The binder, an antibody Fv, covers a patch of β-strands, adjoining loops and part of a helix on a GNAT family acetyltransferase from Fructobacillus. This surface combines aromatic and aliphatic side chains on the strands with polar and charged ones in the loops. All the structures and binding effects described here are computed predictions, and none has been measured.

Target sequence: MQFISLNQNNHDYWETIYREAFPASERIAFQELKQKAANHDQIKMVVLVDGEQNVGIAYFVDIKEKAFVLYLAVDQSIRGRGIGGQTLSALKDHYPKGIILESESTLEGADNQQQRKARYHFYLKNGFIDTKKITHNMGRDFHLLTTNLACSVADYLSSMKILGQRTSVT

Starting design: VH: QVKLVQSGAEVKKPGASVKVSCKASGYNLRNLVAAWVRQAPGQGLEWIGEINVGDDTTNYAQKFQGRATMTADTSTSTVYMELSSLRSEDTAVYYCARETQLRKNLDVWGQGTTVTVSS VL: DIQMTQSPSSLSASVGDRVTITCQASQDIIDRLNWYQQKPGKAPKLLIYYADTLKSGVPSRFSGSGSGTDYTFTISSLQPEDIATYYCQQYLSYPWTFGGGTKVEIK

In silico complex, binder last:
Amino acid sequence: MQFISLNQNNHDYWETIYREAFPASERIAFQELKQKAANHDQIKMVVLVDGEQNVGIAYFVDIKEKAFVLYLAVDQSIRGRGIGGQTLSALKDHYPKGIILESESTLEGADNQQQRKARYHFYLKNGFIDTKKITHNMGRDFHLLTTNLACSVADYLSSMKILGQRTSVT
Amino acid sequence: QVKLVQSGAEVKKPGASVKVSCKASGYNLRNLVAAWVRQAPGQGLEWIGEINVGDDTTNYAQKFQGRATMTADTSTSTVYMELSSLRSEDTAVYYCARETQLRKNLDVWGQGTTVTVSS
Amino acid sequence: DIQMTQSPSSLSASVGDRVTITCQASQDIIDRLNWYQQKPGKAPKLLIYYADTLKSGVPSRFSGSGSGTDYTFTISSLQPEDIATYYCQQYLSYPWTFGGGTKVEIK
């Protein structure tokens, strides 16, 4: 699996998958994401490619041997099996000291509770550990998950600062 | 599975041009960033420049600006580097290499093309 | 252009010896440094990227360290197959530049 930076030939694909995968309330404007990635070499805005086929997108902060993943989505039009797991495996190969991400809080009262639980369990099945920390940003609560307990709250906070996103951890 | 295969050895006179080809197999050429690196006999590695096929953009080291031209032909899955106004000090092995887009490293290399410039 | 000064230019060591190669950048390169191995007659091969991260499949006797302008490549226990020339390369800003190389030989 390859990570191909956003370019003039793939940006429509990236935006399409992005808009399909994330509701407007979770979305930073596409042009803002593009600008930040162009101006900060730690911010990676990539299309996921398996062989010659586009299979998804990612937006993440490179913290050397660690990464914080802001957006990750598999192309739902692809019938290939295990693409989500293959993507996480490819990220682990590039970031051997760990991957940090947010999964929407599974607290009661959410309209999409079953989707939140399914996504949370998907990450646990793929080697993520719940840090038991809750993050708050963009008006929403998240479980902070990691593949390696050496990933710190400081790693998360510095990544969010690079992204220009306000956040708090409890 | 990704492979870069370069054109054969060239012998040129001073003032001529040379065009080296690099055929990529095992992936879409529009996803390629190809660097060109040369090595004179007994010398170290020298970065000439690169072509980002996805953006149709090039970057050249100042030393080669105006003499080097990098192009791509997606229909044949091939990138090219042309060096003009050849001099004897341009005698070298010329490599193409894939530059990774996360870490900017050269992870797949062609076999090299020997260019000899002699009068 | 960022100049990369690599030393020594050559060295000889015995099998099992610790080998150390240094690379000095003309400015802070913020860990944007690769190390390559080139065996005689072959194209270079990436060993280490981001100053200290081993590429998958590279033996653990190879390591990188350093920060700022000063970087070090180490072979903890030299093996016969490690006869090669080693290059550092910066990727902070264009043009990408290589160090002059270090030829490693066995006594």

Numbering is sequential along each chain, not by an antibody scheme. Binder residues are marked HC (heavy chain) or LC (light chain), and unmarked residues belong to the target. Each candidate is made from, and compared with, the best design so far, called the reference.

## Candidate 1: HC Leu102Phe

The substitution HC Leu102Phe enlarges a CDR-H3 residue that nestles among the target's Phe3, Lys44, Phe60 and His94 and hydrogen-bonds to Lys44 through its backbone. Predicted affinity decreases sharply, and the starting design remains the reference. The candidate has no reliable modelled position on the target. A likely explanation is that a rigid ring fits poorly in a space that accommodates branched leucine.

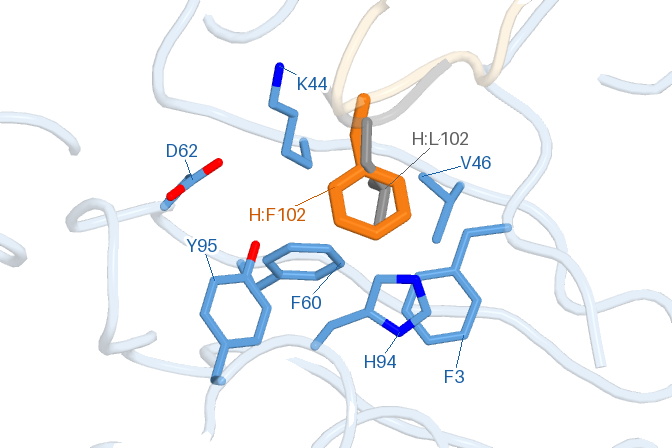
HC Leu102Phe is shown with the old side chain in gray, the new one in orange, and target Phe3, Lys44, Phe60 and His94 in blue. In every panel, a dashed line is a polar contact in that particular model; the discussion ignores those that don't recur across predictions.

## Candidate 2: HC Gly54Arg

In CDR-H2, HC Gly54Arg adds a long, charged side chain to a residue whose backbone hydrogen-bonds to Asn9. The candidate scores far below the reference and is dropped. Its placement is uncertain, but the loop may need either the small size of glycine or its unusual backbone freedom.

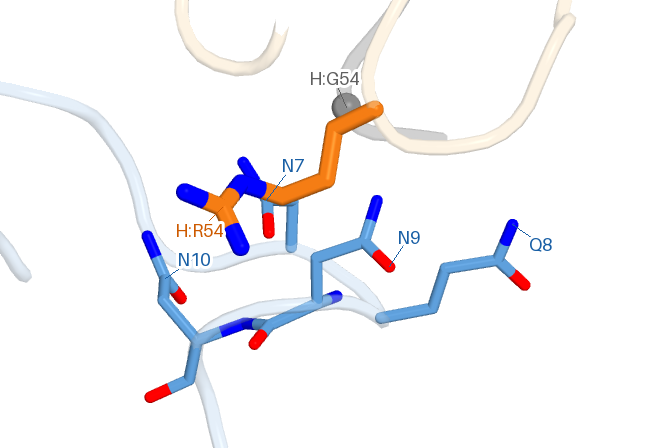
HC Gly54Arg is laid onto the earlier design's pose, beside target Asn7, Gln8 and Asn9.

## Candidate 3: HC Gly54Glu and HC Leu102Phe

HC Gly54Glu puts an acid at the position bonded to Asn9, while HC Leu102Phe again alters the contact with Phe3, Lys44, Phe60 and His94. Computed binding goes down steeply, and neither is kept. No dependable complex emerges. Since the phenylalanine is damaging alone, the result says little about the glutamate.

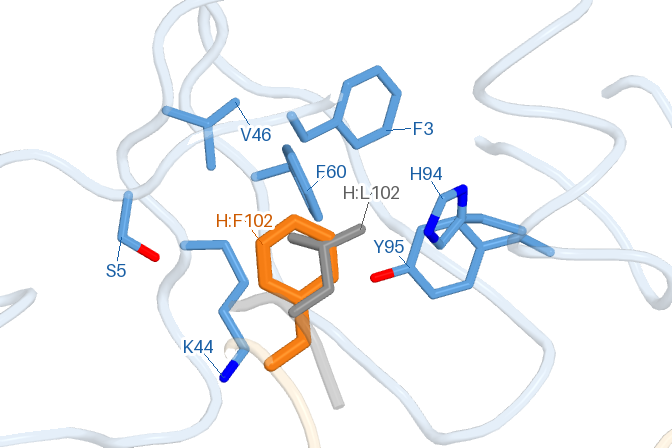
HC Leu102Phe appears among target Phe3, Lys44, Phe60 and His94.

## Candidate 4: HC Asn28Thr

HC Asn28Thr replaces a CDR-H1 asparagine that only grazes Glu52. Predicted affinity increases, and this candidate becomes the reference.

The threonine rests against Glu52, perhaps because its branched side chain places more bulk near the backbone. Elsewhere, HC Gln101 exchanges packing against Ser5 for further hydrogen bonding to it, while the bond from the HC Asp55 backbone to Gln8 and the salt bridge from LC Asp31 to Lys64 disappear. The benefit may therefore involve a resettling of the whole interface.

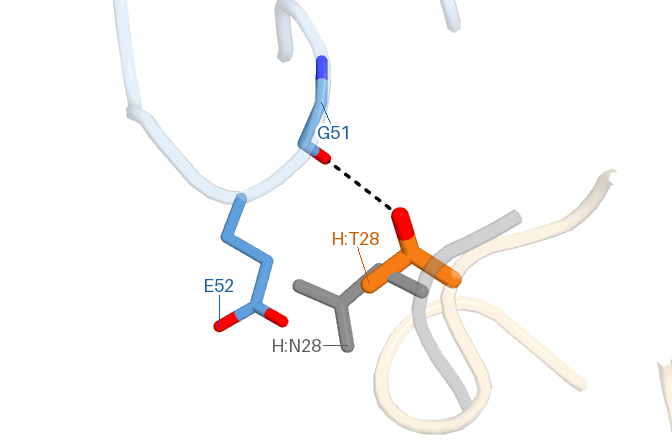
HC Asn28Thr is shown near target Gly51 and Glu52, with the old binder laid onto the new pose.

## Candidate 5: HC Arg103Thr

HC Arg103Thr shortens a CDR-H3 residue that forms a salt bridge with Asp62 and hydrogen-bonds to the backbones of Lys64 and His94. The substitution is predicted to weaken binding greatly and is discarded. New contacts cannot be assigned with confidence. Threonine has neither the charge nor the reach of arginine, which probably explains the loss.

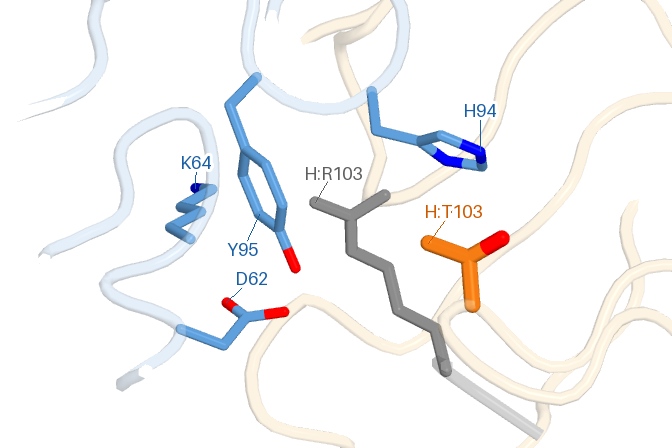
HC Arg103Thr is drawn with target Asp62, Lys64, His94 and Tyr95.

## Candidate 6: LC Thr53Val and LC Lys55Glu

In CDR-L2, LC Thr53Val changes a residue lying against Glu65, and LC Lys55Glu reverses the charge of one with no lasting target contact. The pair scores above the reference, and both are carried forward with HC Asn28Thr.

The valine touches Lys64 as well as Glu65, and LC Asp31 regains its salt bridge with Lys64. LC Glu55 still makes no consistent contact. A methyl in place of a hydroxyl may suit the hydrocarbon stems of these target side chains, and a more negative loop may attract Lys64, but the contributions cannot be separated.

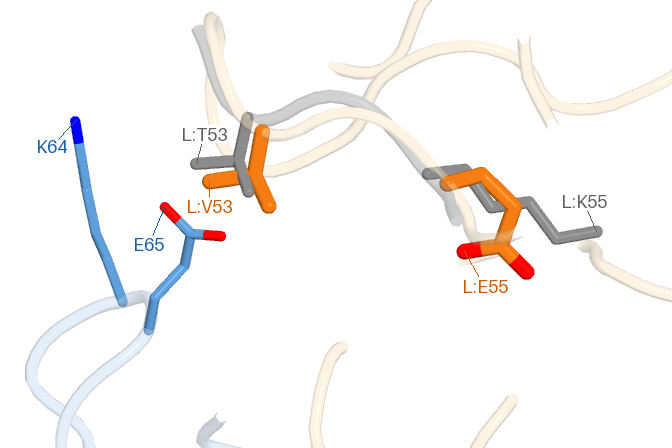
LC Thr53Val and LC Lys55Glu are shown with target Lys64 and Glu65.

## Candidate 7: HC Thr28Ile

HC Thr28Ile replaces the threonine, which in the current reference contacts Glu52 and hydrogen-bonds to the Gly51 backbone. Predicted affinity is essentially unchanged, so threonine stays. Isoleucine gives up the hydrogen bond but leans on both Gly51 and Glu52, suggesting that added packing offsets the lost polar contact.

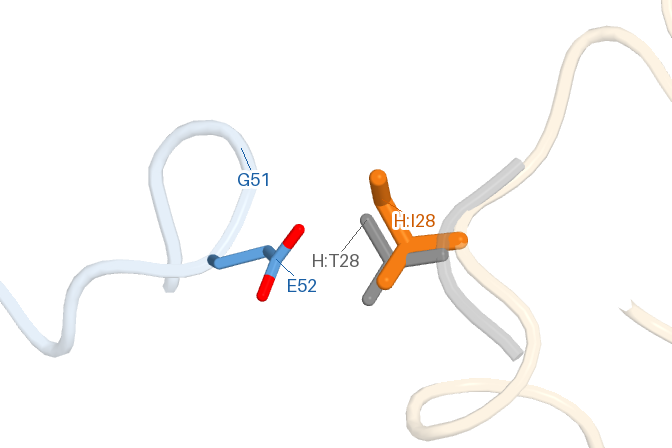
HC Thr28Ile appears beside target Gly51 and Glu52.

## Candidate 8: LC Val53Tyr

LC Val53Tyr places an aromatic ring where valine meets Lys64 and Glu65. Computed binding goes down, and valine is retained.

Tyrosine keeps those contacts, hydrogen-bonds to the backbone of both residues and reaches Pro96. Across the interface, however, HC Thr28 loses its packing with Glu52, as does HC Asp55 with Gln8, and contacts around Asn9 rearrange. The ring may shift the binder enough that distant losses outweigh local gains.

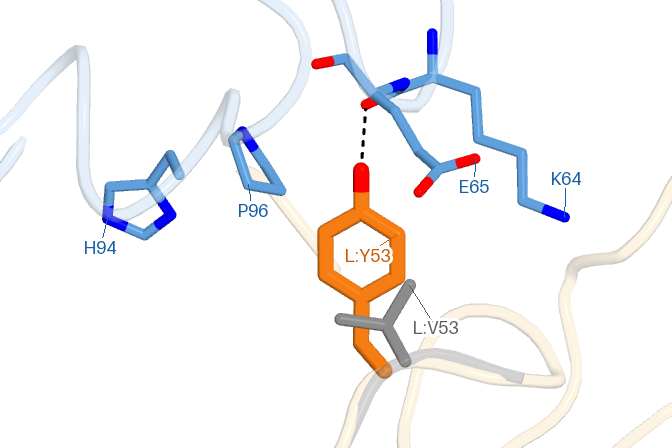
LC Val53Tyr is shown with target Lys64, Glu65 and Pro96, with the old binder laid onto the new pose.

## Candidate 9: LC Val53Ile

LC Val53Ile adds a single carbon to the same side chain next to Lys64 and Glu65. The candidate scores about level with the reference, which stands. Isoleucine touches the same residues, although HC Arg103 loses its bond to the His94 backbone. A modest enlargement that preserves branching seems to be tolerated.

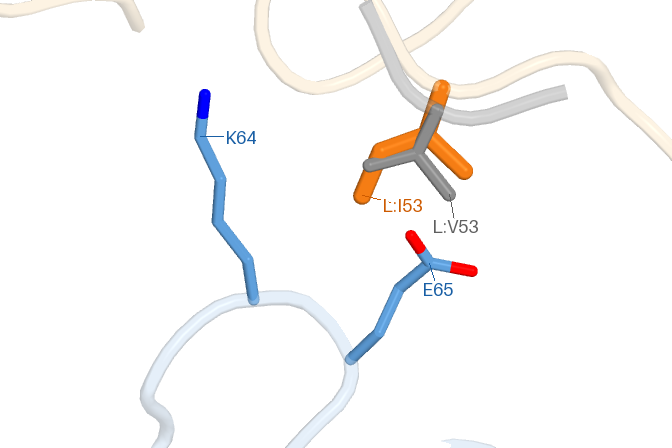
LC Val53Ile is drawn next to target Lys64 and Glu65.

## Candidate 10: HC Asn52Tyr and LC Tyr50Ser

HC Asn52Tyr enlarges a CDR-H2 residue in marginal contact with Asn7, and LC Tyr50Ser removes a CDR-L2 ring that lies against Lys64. Together they are expected to hurt binding severely, and both are dropped. The model settles on no trustworthy arrangement. Crowding near Asn7, lost support for Lys64, or both could be responsible.

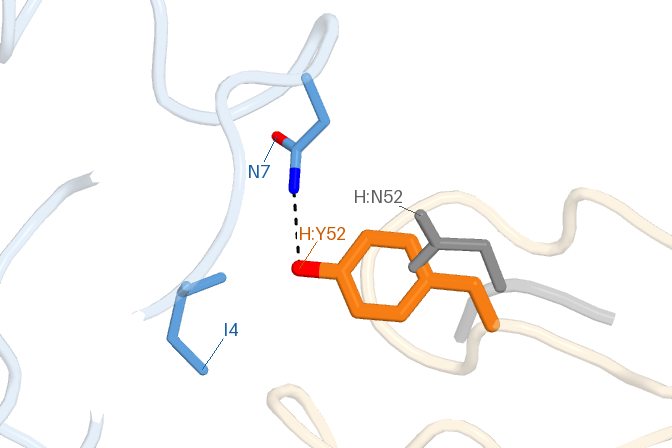
HC Asn52Tyr appears with target Ile4 and Asn7.

## Candidate 11: HC Tyr27Leu and HC Gln101Arg

HC Tyr27Leu replaces a CDR-H1 residue that touches and hydrogen-bonds to Gln2. HC Gln101Arg replaces a CDR-H3 residue that contacts Ile4 and hydrogen-bonds to Ser5 through both backbone and side chain. Predicted affinity decreases greatly, leaving the reference in place. The bound geometry is unresolved. Arginine lacks the hydrogen-bond acceptor of the glutamine side chain, a plausible cause, but neither substitution is tested alone.

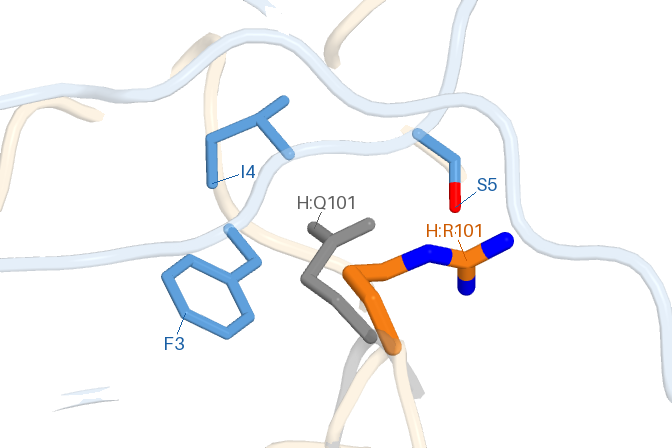
HC Gln101Arg is shown alongside target Phe3, Ile4 and Ser5.

## Candidate 12: LC Tyr50Glu

LC Tyr50Glu exchanges the ring resting on Lys64 for an acid. This candidate scores far below the reference and is set aside.

The glutamate still touches Lys64, but it forms no salt bridge and sits close to the negative Asp62. Some heavy-chain contacts with Glu52, Gln8 and Ser5 also lapse. Repulsion and loss of the ring probably both matter: a charge placed near a lysine must suit that lysine's neighbours too.

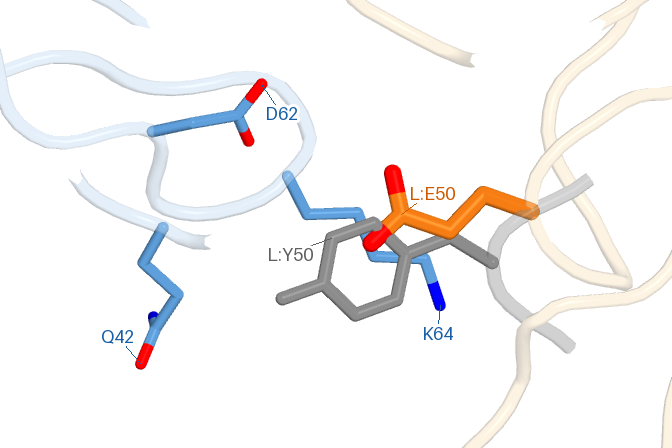
LC Tyr50Glu is drawn with target Gln42, Asp62 and Lys64.

## Candidate 13: HC Tyr27Phe and HC Leu102Tyr

HC Tyr27Phe removes the hydroxyl from the residue bonded to Gln2, and HC Leu102Tyr replaces the leucine among Phe3, Lys44, Phe60 and His94. Computed binding goes down markedly, so neither is adopted.

HC Phe27 only brushes the target. HC Tyr102 gains a hydrogen bond to His94 but loses contact with Phe60. The effects are not isolated, although the result agrees with candidate 1 in suggesting that a ring fits this site poorly.

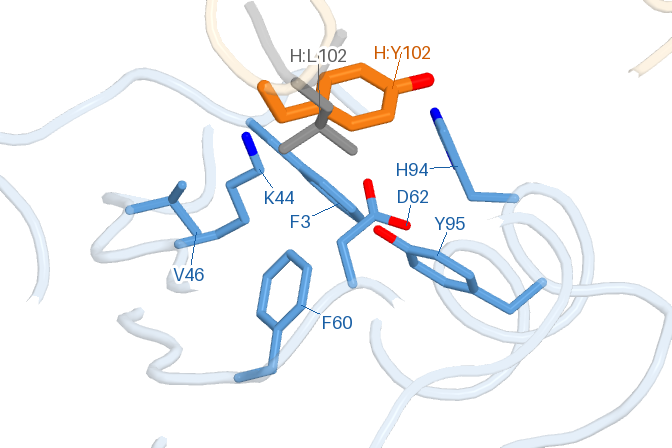
HC Leu102Tyr appears among target Phe3, Lys44, Phe60 and His94.

## Candidate 14: HC Asn31Leu

HC Asn31Leu makes a CDR-H1 residue that contacts Ile4 nonpolar. It is expected neither to help nor to hurt appreciably, and asparagine stays. Leucine reaches Gln2 and Val49 as well as Ile4, so the contacts alone do not explain the absence of a gain.

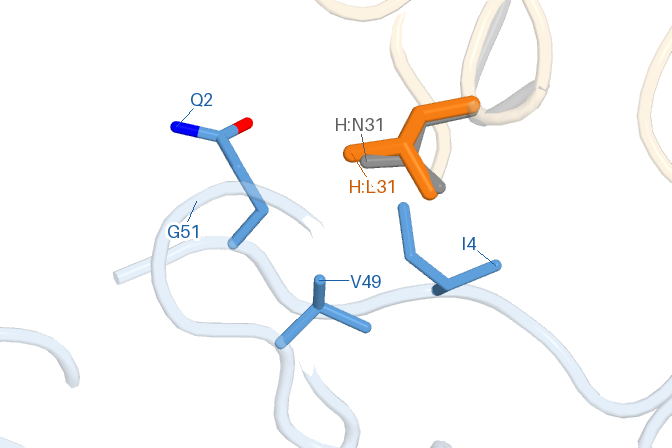
HC Asn31Leu is shown with target Gln2, Ile4 and Val49.

## Candidate 15: LC Asp52Glu

LC Asp52Glu lengthens a CDR-L2 acid that forms a salt bridge with Lys64. Computed binding holds about steady, and the reference is kept. The salt bridge survives amid small changes in packing, which suggests that the exact length of this acid matters little.

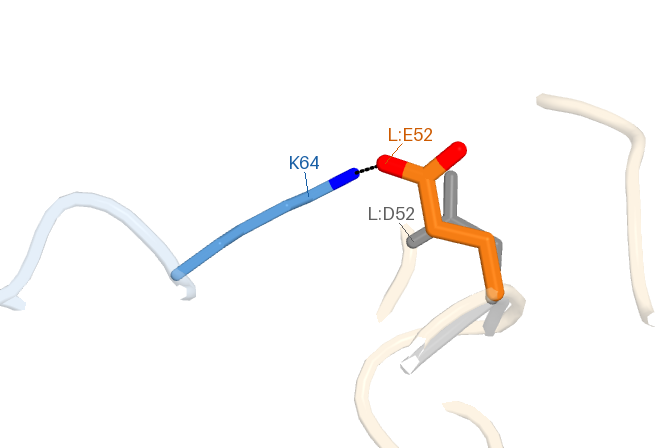
LC Asp52Glu is drawn beside target Lys64.

## Candidate 16: HC Tyr27Ser

HC Tyr27Ser removes the aromatic side chain that touches and hydrogen-bonds to Gln2. Predicted affinity hardly moves, and the substitution is not taken up. Serine makes only a glancing contact with Gln2, so that interaction appears dispensable. By inference, the losses in candidates 11 and 13 more likely arise from their CDR-H3 substitutions.

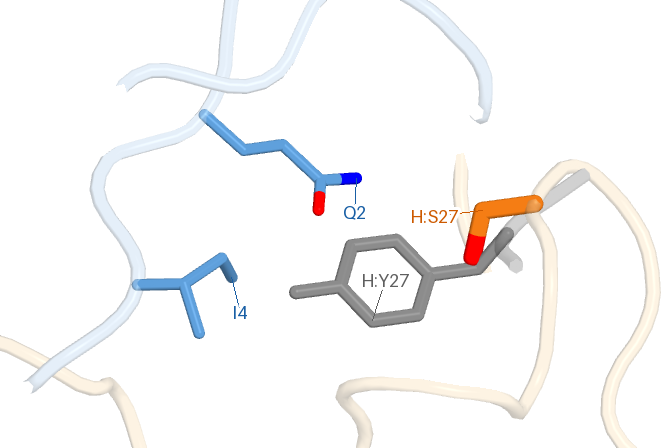
HC Tyr27Ser appears with target Gln2 and Ile4.

## The resulting design and the target's preferences

The best design is candidate 6, which carries HC Asn28Thr, LC Thr53Val and LC Lys55Glu. It scores far above the starting design, and its interface is modelled with confidence.

Final design: VH: QVKLVQSGAEVKKPGASVKVSCKASGYTLRNLVAAWVRQAPGQGLEWIGEINVGDDTTNYAQKFQGRATMTADTSTSTVYMELSSLRSEDTAVYYCARETQLRKNLDVWGQGTTVTVSS VL: DIQMTQSPSSLSASVGDRVTITCQASQDIIDRLNWYQQKPGKAPKLLIYYADVLESGVPSRFSGSGSGTDYTFTISSLQPEDIATYYCQQYLSYPWTFGGGTKVEIK

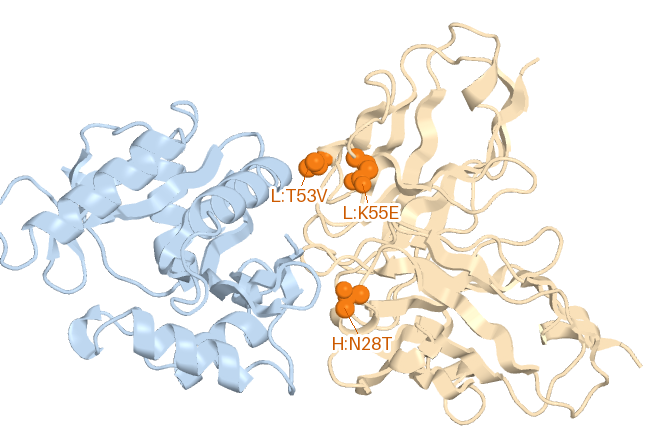
The whole final complex is shown with the target in pale blue, the binder in pale orange and the side chains that differ from the start as orange spheres.

The predictions favor an interface anchored by CDR-H3: leucine at HC 102 against Phe3, Phe60 and His94, arginine at HC 103 to reach Asp62, and, on less direct evidence, glutamine at HC 101 to hydrogen-bond with Ser5. Around Lys64 and Glu65, they favor tyrosine at LC 50, an acid of either length at LC 52, and valine or isoleucine at LC 53, with glutamate at LC 55 as a possible contributor. They also favor glycine at HC 54 and a β-branched residue at HC 28, while HC 27 and HC 31 appear more permissive.

The changes to avoid are aromatic rings at HC 102 or LC 53, a short neutral residue at HC 103, a bulky charged one at HC 54, and an acid at LC 50 near Asp62. Additional contacts alone are not predicted to strengthen binding to this target, particularly when they disturb the fit elsewhere.